Client: The target is an ABM domain-containing protein from Acetobacter, possibly just one domain of it, and the binder is a nanobody.

Target sequence: MSEEITVVAFVKAKPGAEQQVADAMKGCVAPTRQEAGNLSYVPQKDQDDPQTFVFVERWVSRQSLNEHMETPHFKAMIASVQDLLDAPVTVHVLKPLAGV

Starting nanobody: QVQLVESGGGLVQAGGSLRLSCAVSGRTSIIYAVGWFRQAPGKEREFVAGITWRGGSTYVADSAKGRFTISRDNAKNSVYLQMDSLKPEDTALYYCAATGIYLGNGEELFRLAQYWGQGTQVTVSS

The two are predicted to dock like this:
């Protein structure tokens, strides 16, 4: 718990590429959930902006997230979407505010 | 769809200066940061300096602090590495790199760099 992190990653698809981006994100789910450090991994679609997708993730530690980013399935997902995006991917590595 | 082209390398005597340029073309709206790496023969590639595409925040490796300055010109979609007080140890192939993934800060931003140039040679003679 003290080392656990929440990760929120924002992915914005080009207009017309939303399904391709969604499919690539979905393809990364099963192998990511097999990683020992992964506690949850859920790609989500913004209800108001069809171009916006968000990963909501929990990991046992920052190190486990770092290991995830070295996996073949993560690299394959990034490679498949990198030319389908409309903005940089933003990744927030988060912990609860003190006292909550 | 993002291309990086380096220029400005060459031969210079120790104590001299060079300015490297990285021209960024294609879909620059997906770029978060641009930086410089270098690789000498037989050594691993190492980070030199980086700058965020917006905001202009800069990061310089300890080996280059005080001697190298990174800057950008958004009108020209270019990033510059001004290298002063050059040493023979700075001899390397210098690569421009770009990331479209914002994660971490400083050198960590380039850990997942997706776009790389071909490199420009810098040779510092004693």
């Amino acid at each position: 718990m003290s080392e656990e992190i929440t990760v929120v990653a924002f992915v914005k698809a080009k207009p017309g590429a939303e399904q391709q981006v969604a499919d690539a994100m979905k393809g990364c789910v099963a192998p990511t959930r097999q990683e020992a450090g992964n506690l949850s991994y859920v790609p989500q679609k913004d209800q108001d902006d069809p171009q916006t997708f968000v990963f909501v993730e929990r990991w046992v530690s920052r190190q486990s997230l770092n290991e995830h980013m070295e996996t073949p399935h993560f690299k394959a997902m990034i490679a498949s979407v990198q030319d389908l995006l409309d903005a940089p991917v933003t990744v927030h590595v988060l912990k609860p505010l003190a006292g909550v | 769809q993002v291309q990086l082209v380096e220029s400005g390398g060459g031969l210079v005597q120790a104590g001299g200066s060079l300015r490297l340029s990285c021209a960024v073309s294609g879909r620059t709206s997906i770029i978060y940061a641009v930086g410089w790496f270098r690789q000498a023969p037989g050594k691993e590639r190492e980070f030199v300096a980086g700058i965020t595409w917006r905001g202009g925040s800069t990061y310089v490796a300890d080996s280059a602090k005080g001697r190298f300055t990174i800057s950008r010109d958004n009108a020209k979609n270019s990033v510059y590495l001004q290298m002063d007080s050059l040493k023979p140890e700075d001899t390397a192939l210098y690569y421009c790199a770009a990331t479209g993934i914002y994660l971490g800060n400083g050198e960590e931003l380039f850990r997942l760099a997706q776009y790389w140039g071909q490199g420009t040679q810098v040779t510092v003679s004693s």

Where does it sit?

Consultant: On a site formed by helix residues such as R62, M69, F74 and I78, a loop around D86, and the stretch from V89 to V93. The nanobody approaches mainly with CDR1 and CDR3. Numbering is sequential along each chain, with no antibody scheme. Every structure here, and every verdict on binding, is computed rather than measured.

Client: Each step modifies the current lead, initially the starting nanobody. Evaluate I101L+Y115K, both in CDR3: better binder, worse or equivalent?

Consultant: Worse, by prediction. I101 packs against the target's I78 and V89, whereas leucine keeps only V89. K115 forms a salt bridge with target D83, which tyrosine only grazed. The new charge pair may not repay the lost hydrophobic packing, though the swaps can't be separated.

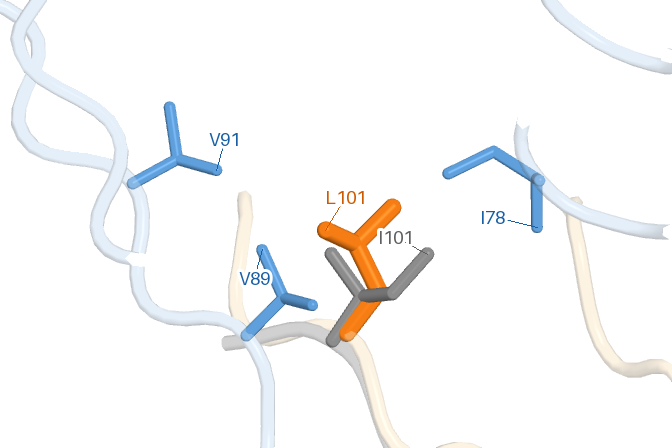
I101L beside target I78, V89 and V91, with the old side chain gray, the new one orange and target residues blue. Dashes in these pictures mark polar contacts in a single prediction; the description keeps to bonds found in a majority of the models.

Client: Does G100S, in CDR3, favour binding or disfavour it?

Consultant: Neither, the predictions suggest, so the lead stays. Glycine and serine make the same backbone hydrogen bond to target V89. That bond needs no side chain, and serine adds no contact.

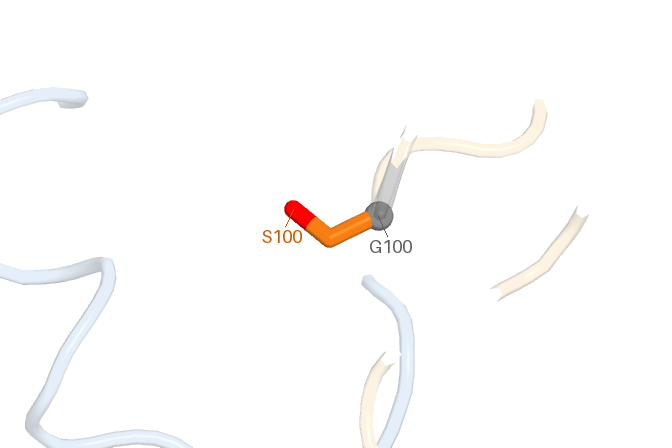
G100S, with no target residue near enough to be drawn.

Client: Does L103R, also in CDR3, impair binding?

Consultant: Yes, predicted binding is impaired. L103 rests on the target's M69 and V91. Arginine keeps these, adds L65 and hydrogen-bonds to N66, while the binder's I30 picks up target L85. But it brings a positive charge into a hydrophobic patch close to target R62, and that repulsion probably outweighs the gains.

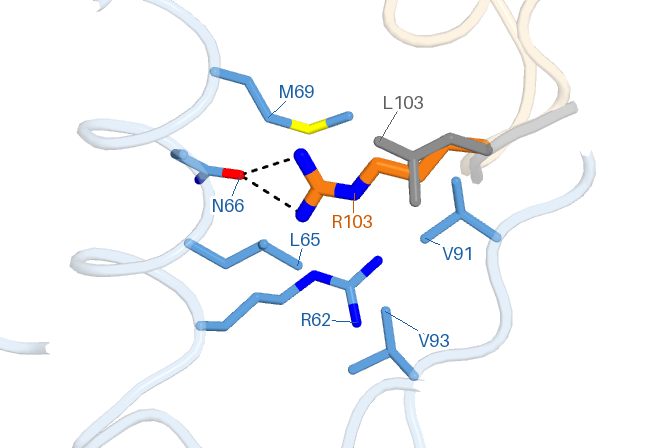
L103R among target R62, L65, N66, M69, V91 and V93.

Client: Would you expect the CDR3 pair G104N+L112V to destabilise the complex?

Consultant: Yes, it is likely destabilised. Position 104 shifts from brushing target R62 to brushing V91, and V112 keeps leucine's contacts with M69 and F74. Elsewhere, the binder's Q114 gains a hydrogen bond to Q82, but R27, I30 and I101 lose packing on target K14, A87 and V89, respectively. That suggests a shifted fit, which either swap could cause.

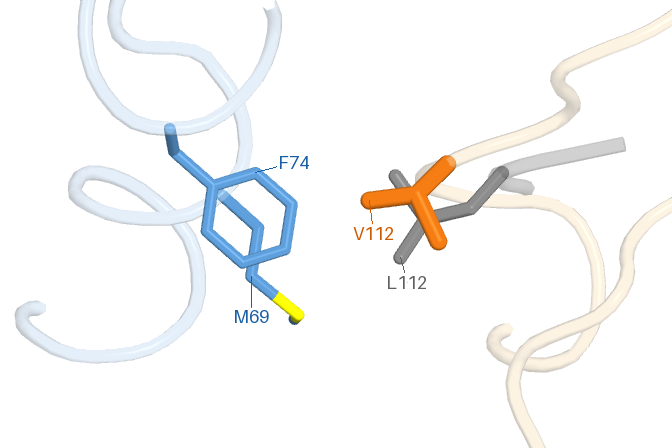
L112V next to target M69 and F74.

Client: How does I30S+Q114N compare with the current lead?

Consultant: It is a worse binder in the prediction. In CDR1, I30 lies against target D86 and A87, while serine touches L85 instead. In CDR3, N114 trades glutamine's packing on I78 for a hydrogen bond to Q82. Both side chains shrink, so lost surface coverage is a plausible cause.

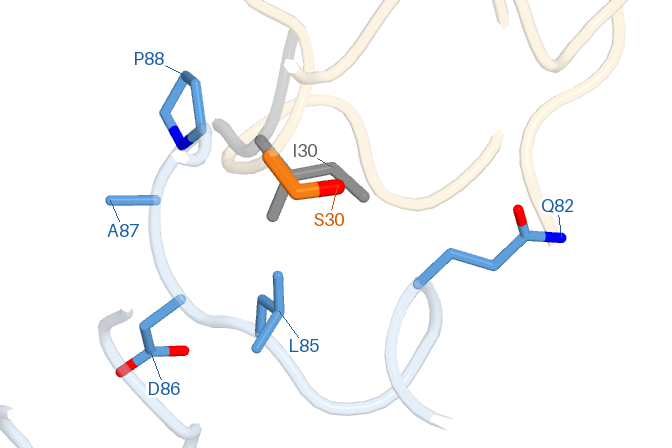
I30S with target Q82, L85, D86, A87 and P88.

Client: Is binding favoured or disfavoured by G100A+L112P?

Consultant: Strongly disfavoured, as modelled. G100 bonded to the backbone of target V89 and L112 covered M69 and F74, but the variant can't be placed reliably, so its contacts are unknown. Since position 100 tolerates serine, I suspect the proline, which restricts the backbone and could distort CDR3. That remains an inference.

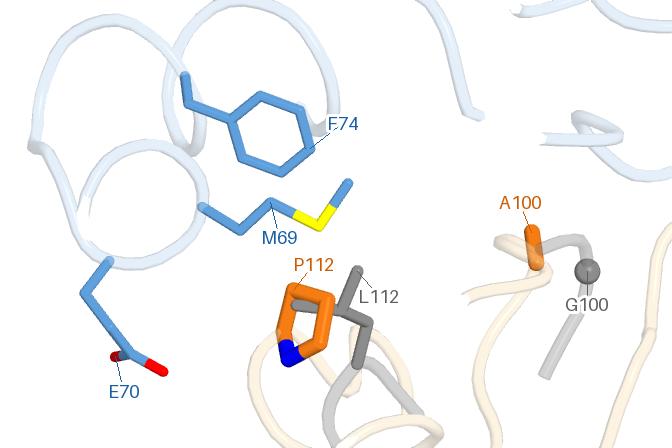
L112P and G100A, shown with target M69, E70 and F74.

Client: Does T99V+L103I, in CDR3, impair binding?

Consultant: No, it improves predicted binding and becomes the current lead. I103 keeps leucine's contacts with target M69 and V91 and adds V93, while the binder's Y115 now packs against Q82. Isoleucine's branching seems to suit this hydrophobic patch. Position 99 has no consistent target contact either way, but valine could help by shaping the loop, so the credit stays with the pair.

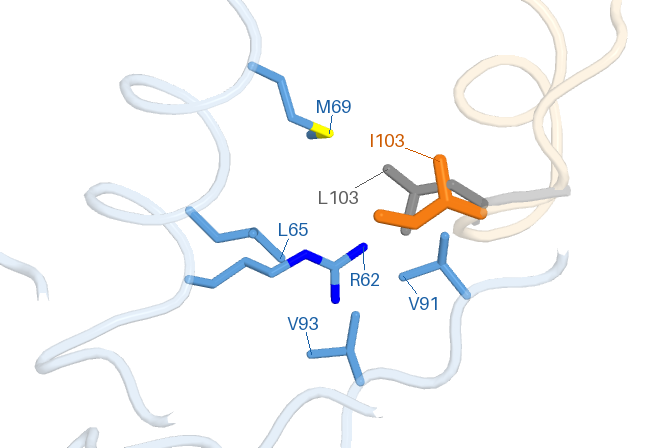
L103I surrounded by target R62, L65, M69, V91 and V93.

Client: Would Y102R, in CDR3, destabilise the complex?

Consultant: No, the complex is likely stabilised, and the swap is carried forward. Like tyrosine, arginine pairs its backbone with target V89 and V91 and lies against T90. It also hydrogen-bonds to H92. Its long, polar-tipped side chain seems to add a partner without disturbing the strand-like pairing.

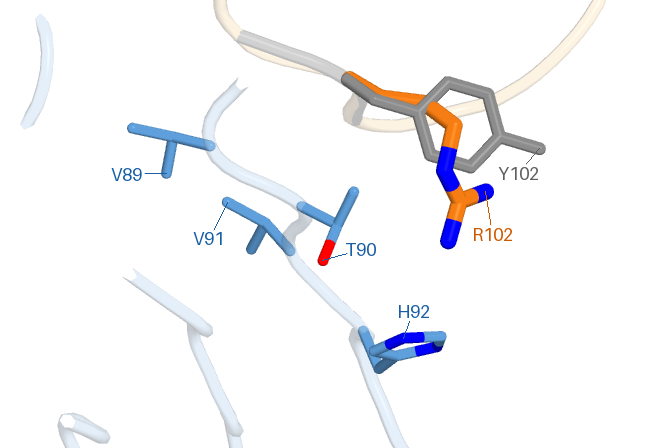
Y102R alongside target V89, T90, V91 and H92.

Client: Evaluate I30T+R102L: better, worse or equivalent?

Consultant: Worse, according to the modelling. T30 keeps the contacts isoleucine now makes with target L85 and A87, and adds D86. L102 preserves the backbone pairing and T90 contact, but its side chain cannot hydrogen-bond to H92. That loss fits the previous step, although the more polar threonine may also cost something.

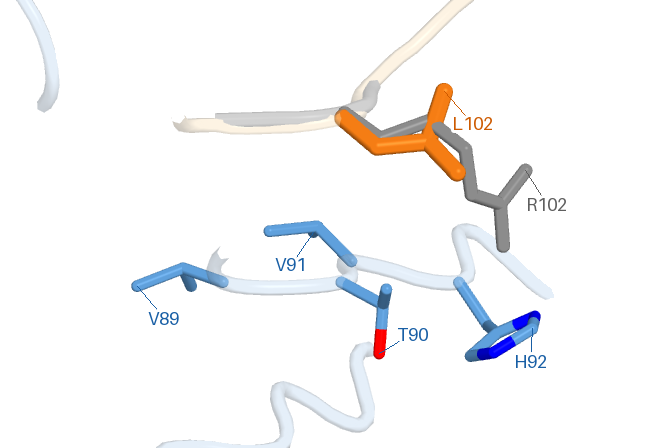
R102L alongside target V89, T90, V91 and H92.

Client: Does I31L, in CDR1, help or hinder binding?

Consultant: Neither, it seems from the predictions, and the lead is unchanged. Both residues only skim target P88, so reshaping this side chain presumably matters little.

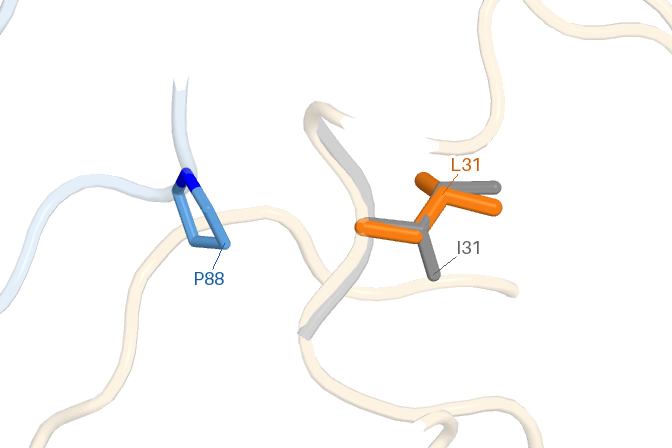
I31L near target P88.

Client: Does S29R+G100L weaken binding?

Consultant: No, binding is predicted to improve, and this is the new lead. In CDR1, S29 had only glancing contact with target D86, A87 and P88. Arginine forms a salt bridge with the acidic D86 and a hydrogen bond to its backbone. L100 retains the V89 backbone bond and reaches Q82, which neither glycine nor serine did. The binder's Y115 also gains a hydrogen bond to D83. Both swaps plausibly contribute, but neither is tested alone.

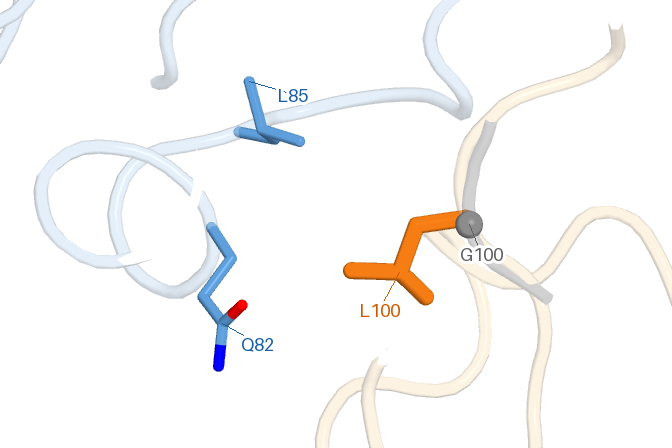
G100L beside target Q82 and L85.

Client: Would you expect R27K, in CDR1, to destabilise the complex?

Consultant: Yes, it likely does. Lysine still hydrogen-bonds to the backbone of target L85 and still sits near the like-charged K14, but loses arginine's salt bridge to D86. The binder's R29 also loses its bond to the D86 backbone. Positive charge alone seems insufficient: arginine's longer reach and broad guanidinium group probably hold this network together.

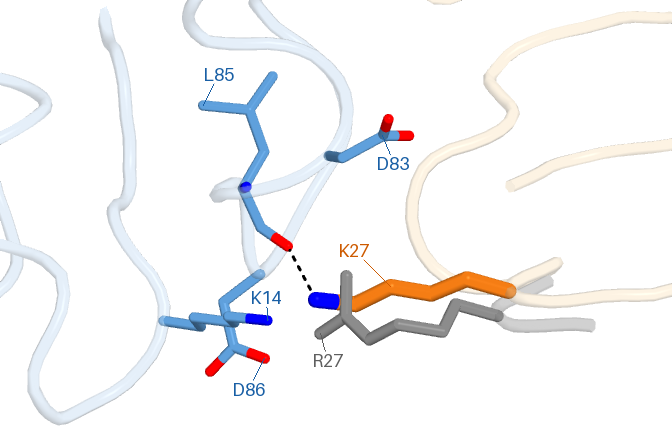
R27K with target K14, D83, L85 and D86.

Client: What is the verdict on I101Y, in CDR3?

Consultant: Equivalent, as computed, so isoleucine stays. Tyrosine covers the same target residues, I78 and V89. The binder's R111 gains a hydrogen bond to N66, and Q114 packs on I78 and bonds to its backbone. The contacts don't explain why those additions bring no benefit. Still, tyrosine keeps the I78 contact that leucine lost, which may be why it is tolerated.

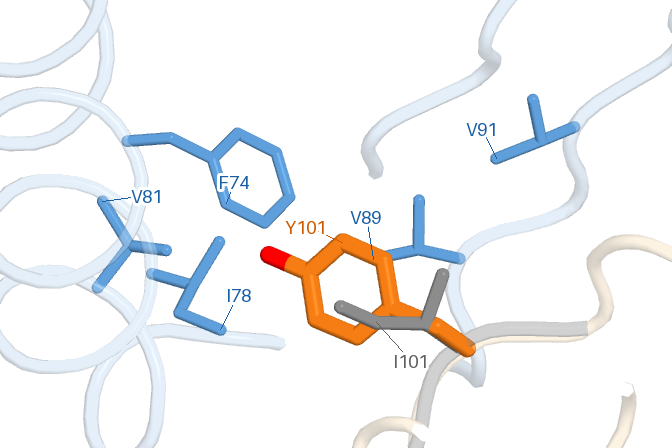
I101Y among target F74, I78, V81, V89 and V91.

Client: Does Y32P+Y115T favour binding or disfavour it?

Consultant: It heavily disfavours predicted binding. In CDR1, P32 still meets target P88, but in CDR3, T115 loses tyrosine's hydrogen bond to D83 and scarcely reaches Q82. The binder's I101 gains F74, yet R29 loses its bond to the D86 backbone, I30 leaves L85, and R102 releases H92. Proline may bend CDR1, threonine may be too short, or both.

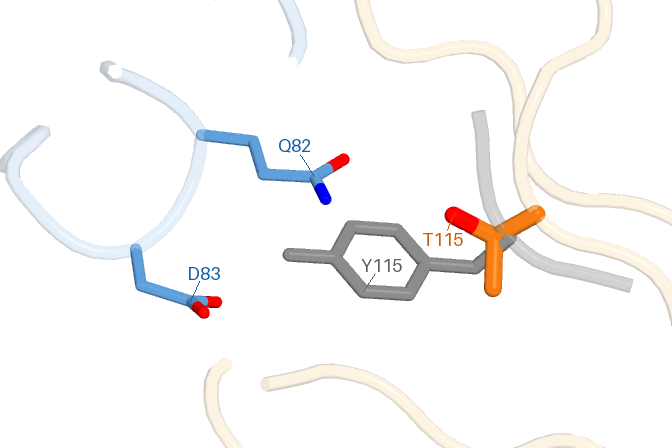
Y115T next to target Q82 and D83.

Client: Is binding impaired by R102Y+G104A?

Consultant: Yes, severely in the prediction. Y102 keeps the backbone pairing and T90 contact, but loses arginine's bond to target H92 and its extra bond to the V91 backbone. A104 grazes V91 where glycine grazed R62. The binder's L112 comes off F74, though R111 gains a salt bridge with E70 and Q114 packs on I78. Tyrosine already fared worse than arginine here, and alanine may add to the damage.

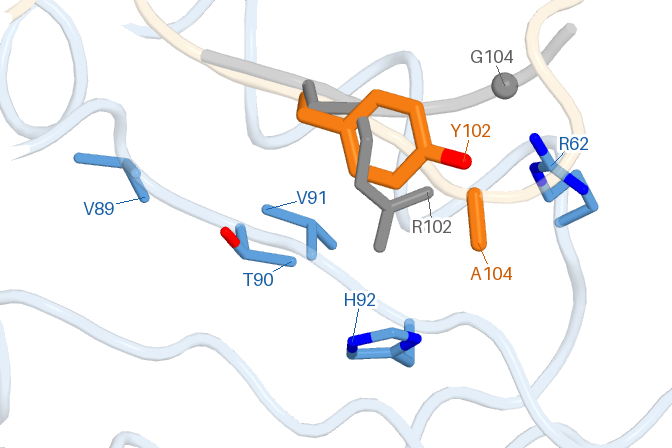
R102Y and G104A with target R62, V89, T90, V91 and H92.

Client: Would G104L alone destabilise the complex?

Consultant: Yes, a large destabilisation is expected. Leucine makes no lasting target contact, and the binder loses R102's bond to H92, E108's salt bridge with R62 and L112's packing on F74. New contacts from I101 to F74, R111 to E70 and Q114 to I78 apparently don't compensate. Glycine probably permits a CDR3 shape that side chains disrupt, which also fits the setbacks involving asparagine and alanine.

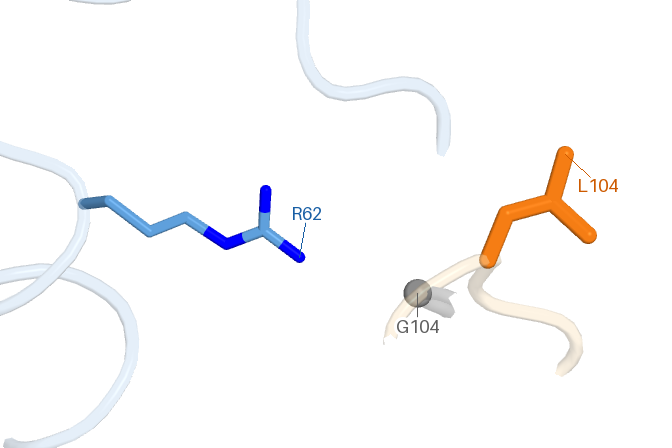
G104L near target R62.

Client: Which design comes out best overall?

Consultant: The one carrying S29R+T99V+G100L+Y102R+L103I. It is predicted to bind far better than the start, with a confidently modelled interface.

Its sequence: QVQLVESGGGLVQAGGSLRLSCAVSGRTRIIYAVGWFRQAPGKEREFVAGITWRGGSTYVADSAKGRFTISRDNAKNSVYLQMDSLKPEDTALYYCAAVLIRIGNGEELFRLAQYWGQGTQVTVSS

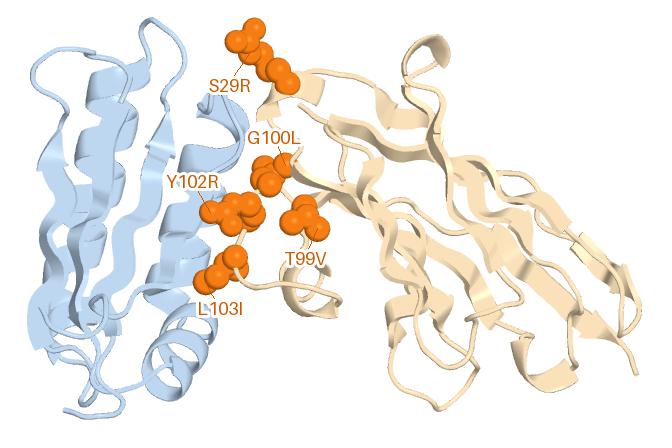
The whole final complex, with the target pale blue, the binder pale orange and side chains that differ from the start as orange spheres.

Client: So what does this target want from a binder?

Consultant: The predictions favour a CDR3 whose backbone pairs with target V89 and V91 through binder positions 100 and 102, with hydrophobic side chains around that pairing. They favour isoleucine or tyrosine at 101 against I78, isoleucine at 103 against M69, V91 and V93, and leucine at 112 against F74. Leucine at 100, reaching Q82, and valine at 99 belong to the best design, though each arrives with another swap.

For the polar contacts, they favour arginine at binder 102 for target H92, arginines at 27 and 29 for D86, and tyrosine at 115 for Q82 and D83. The best design also keeps E108 paired with target R62, and I30 and Y32 against the loop from L85 to P88.

The predictions argue against arginine at 103, lysine at 27 and replacing glycine at 104. On evidence from paired swaps only, they also discourage proline at 32 or 112 and smaller side chains at 30, 112, 114 or 115.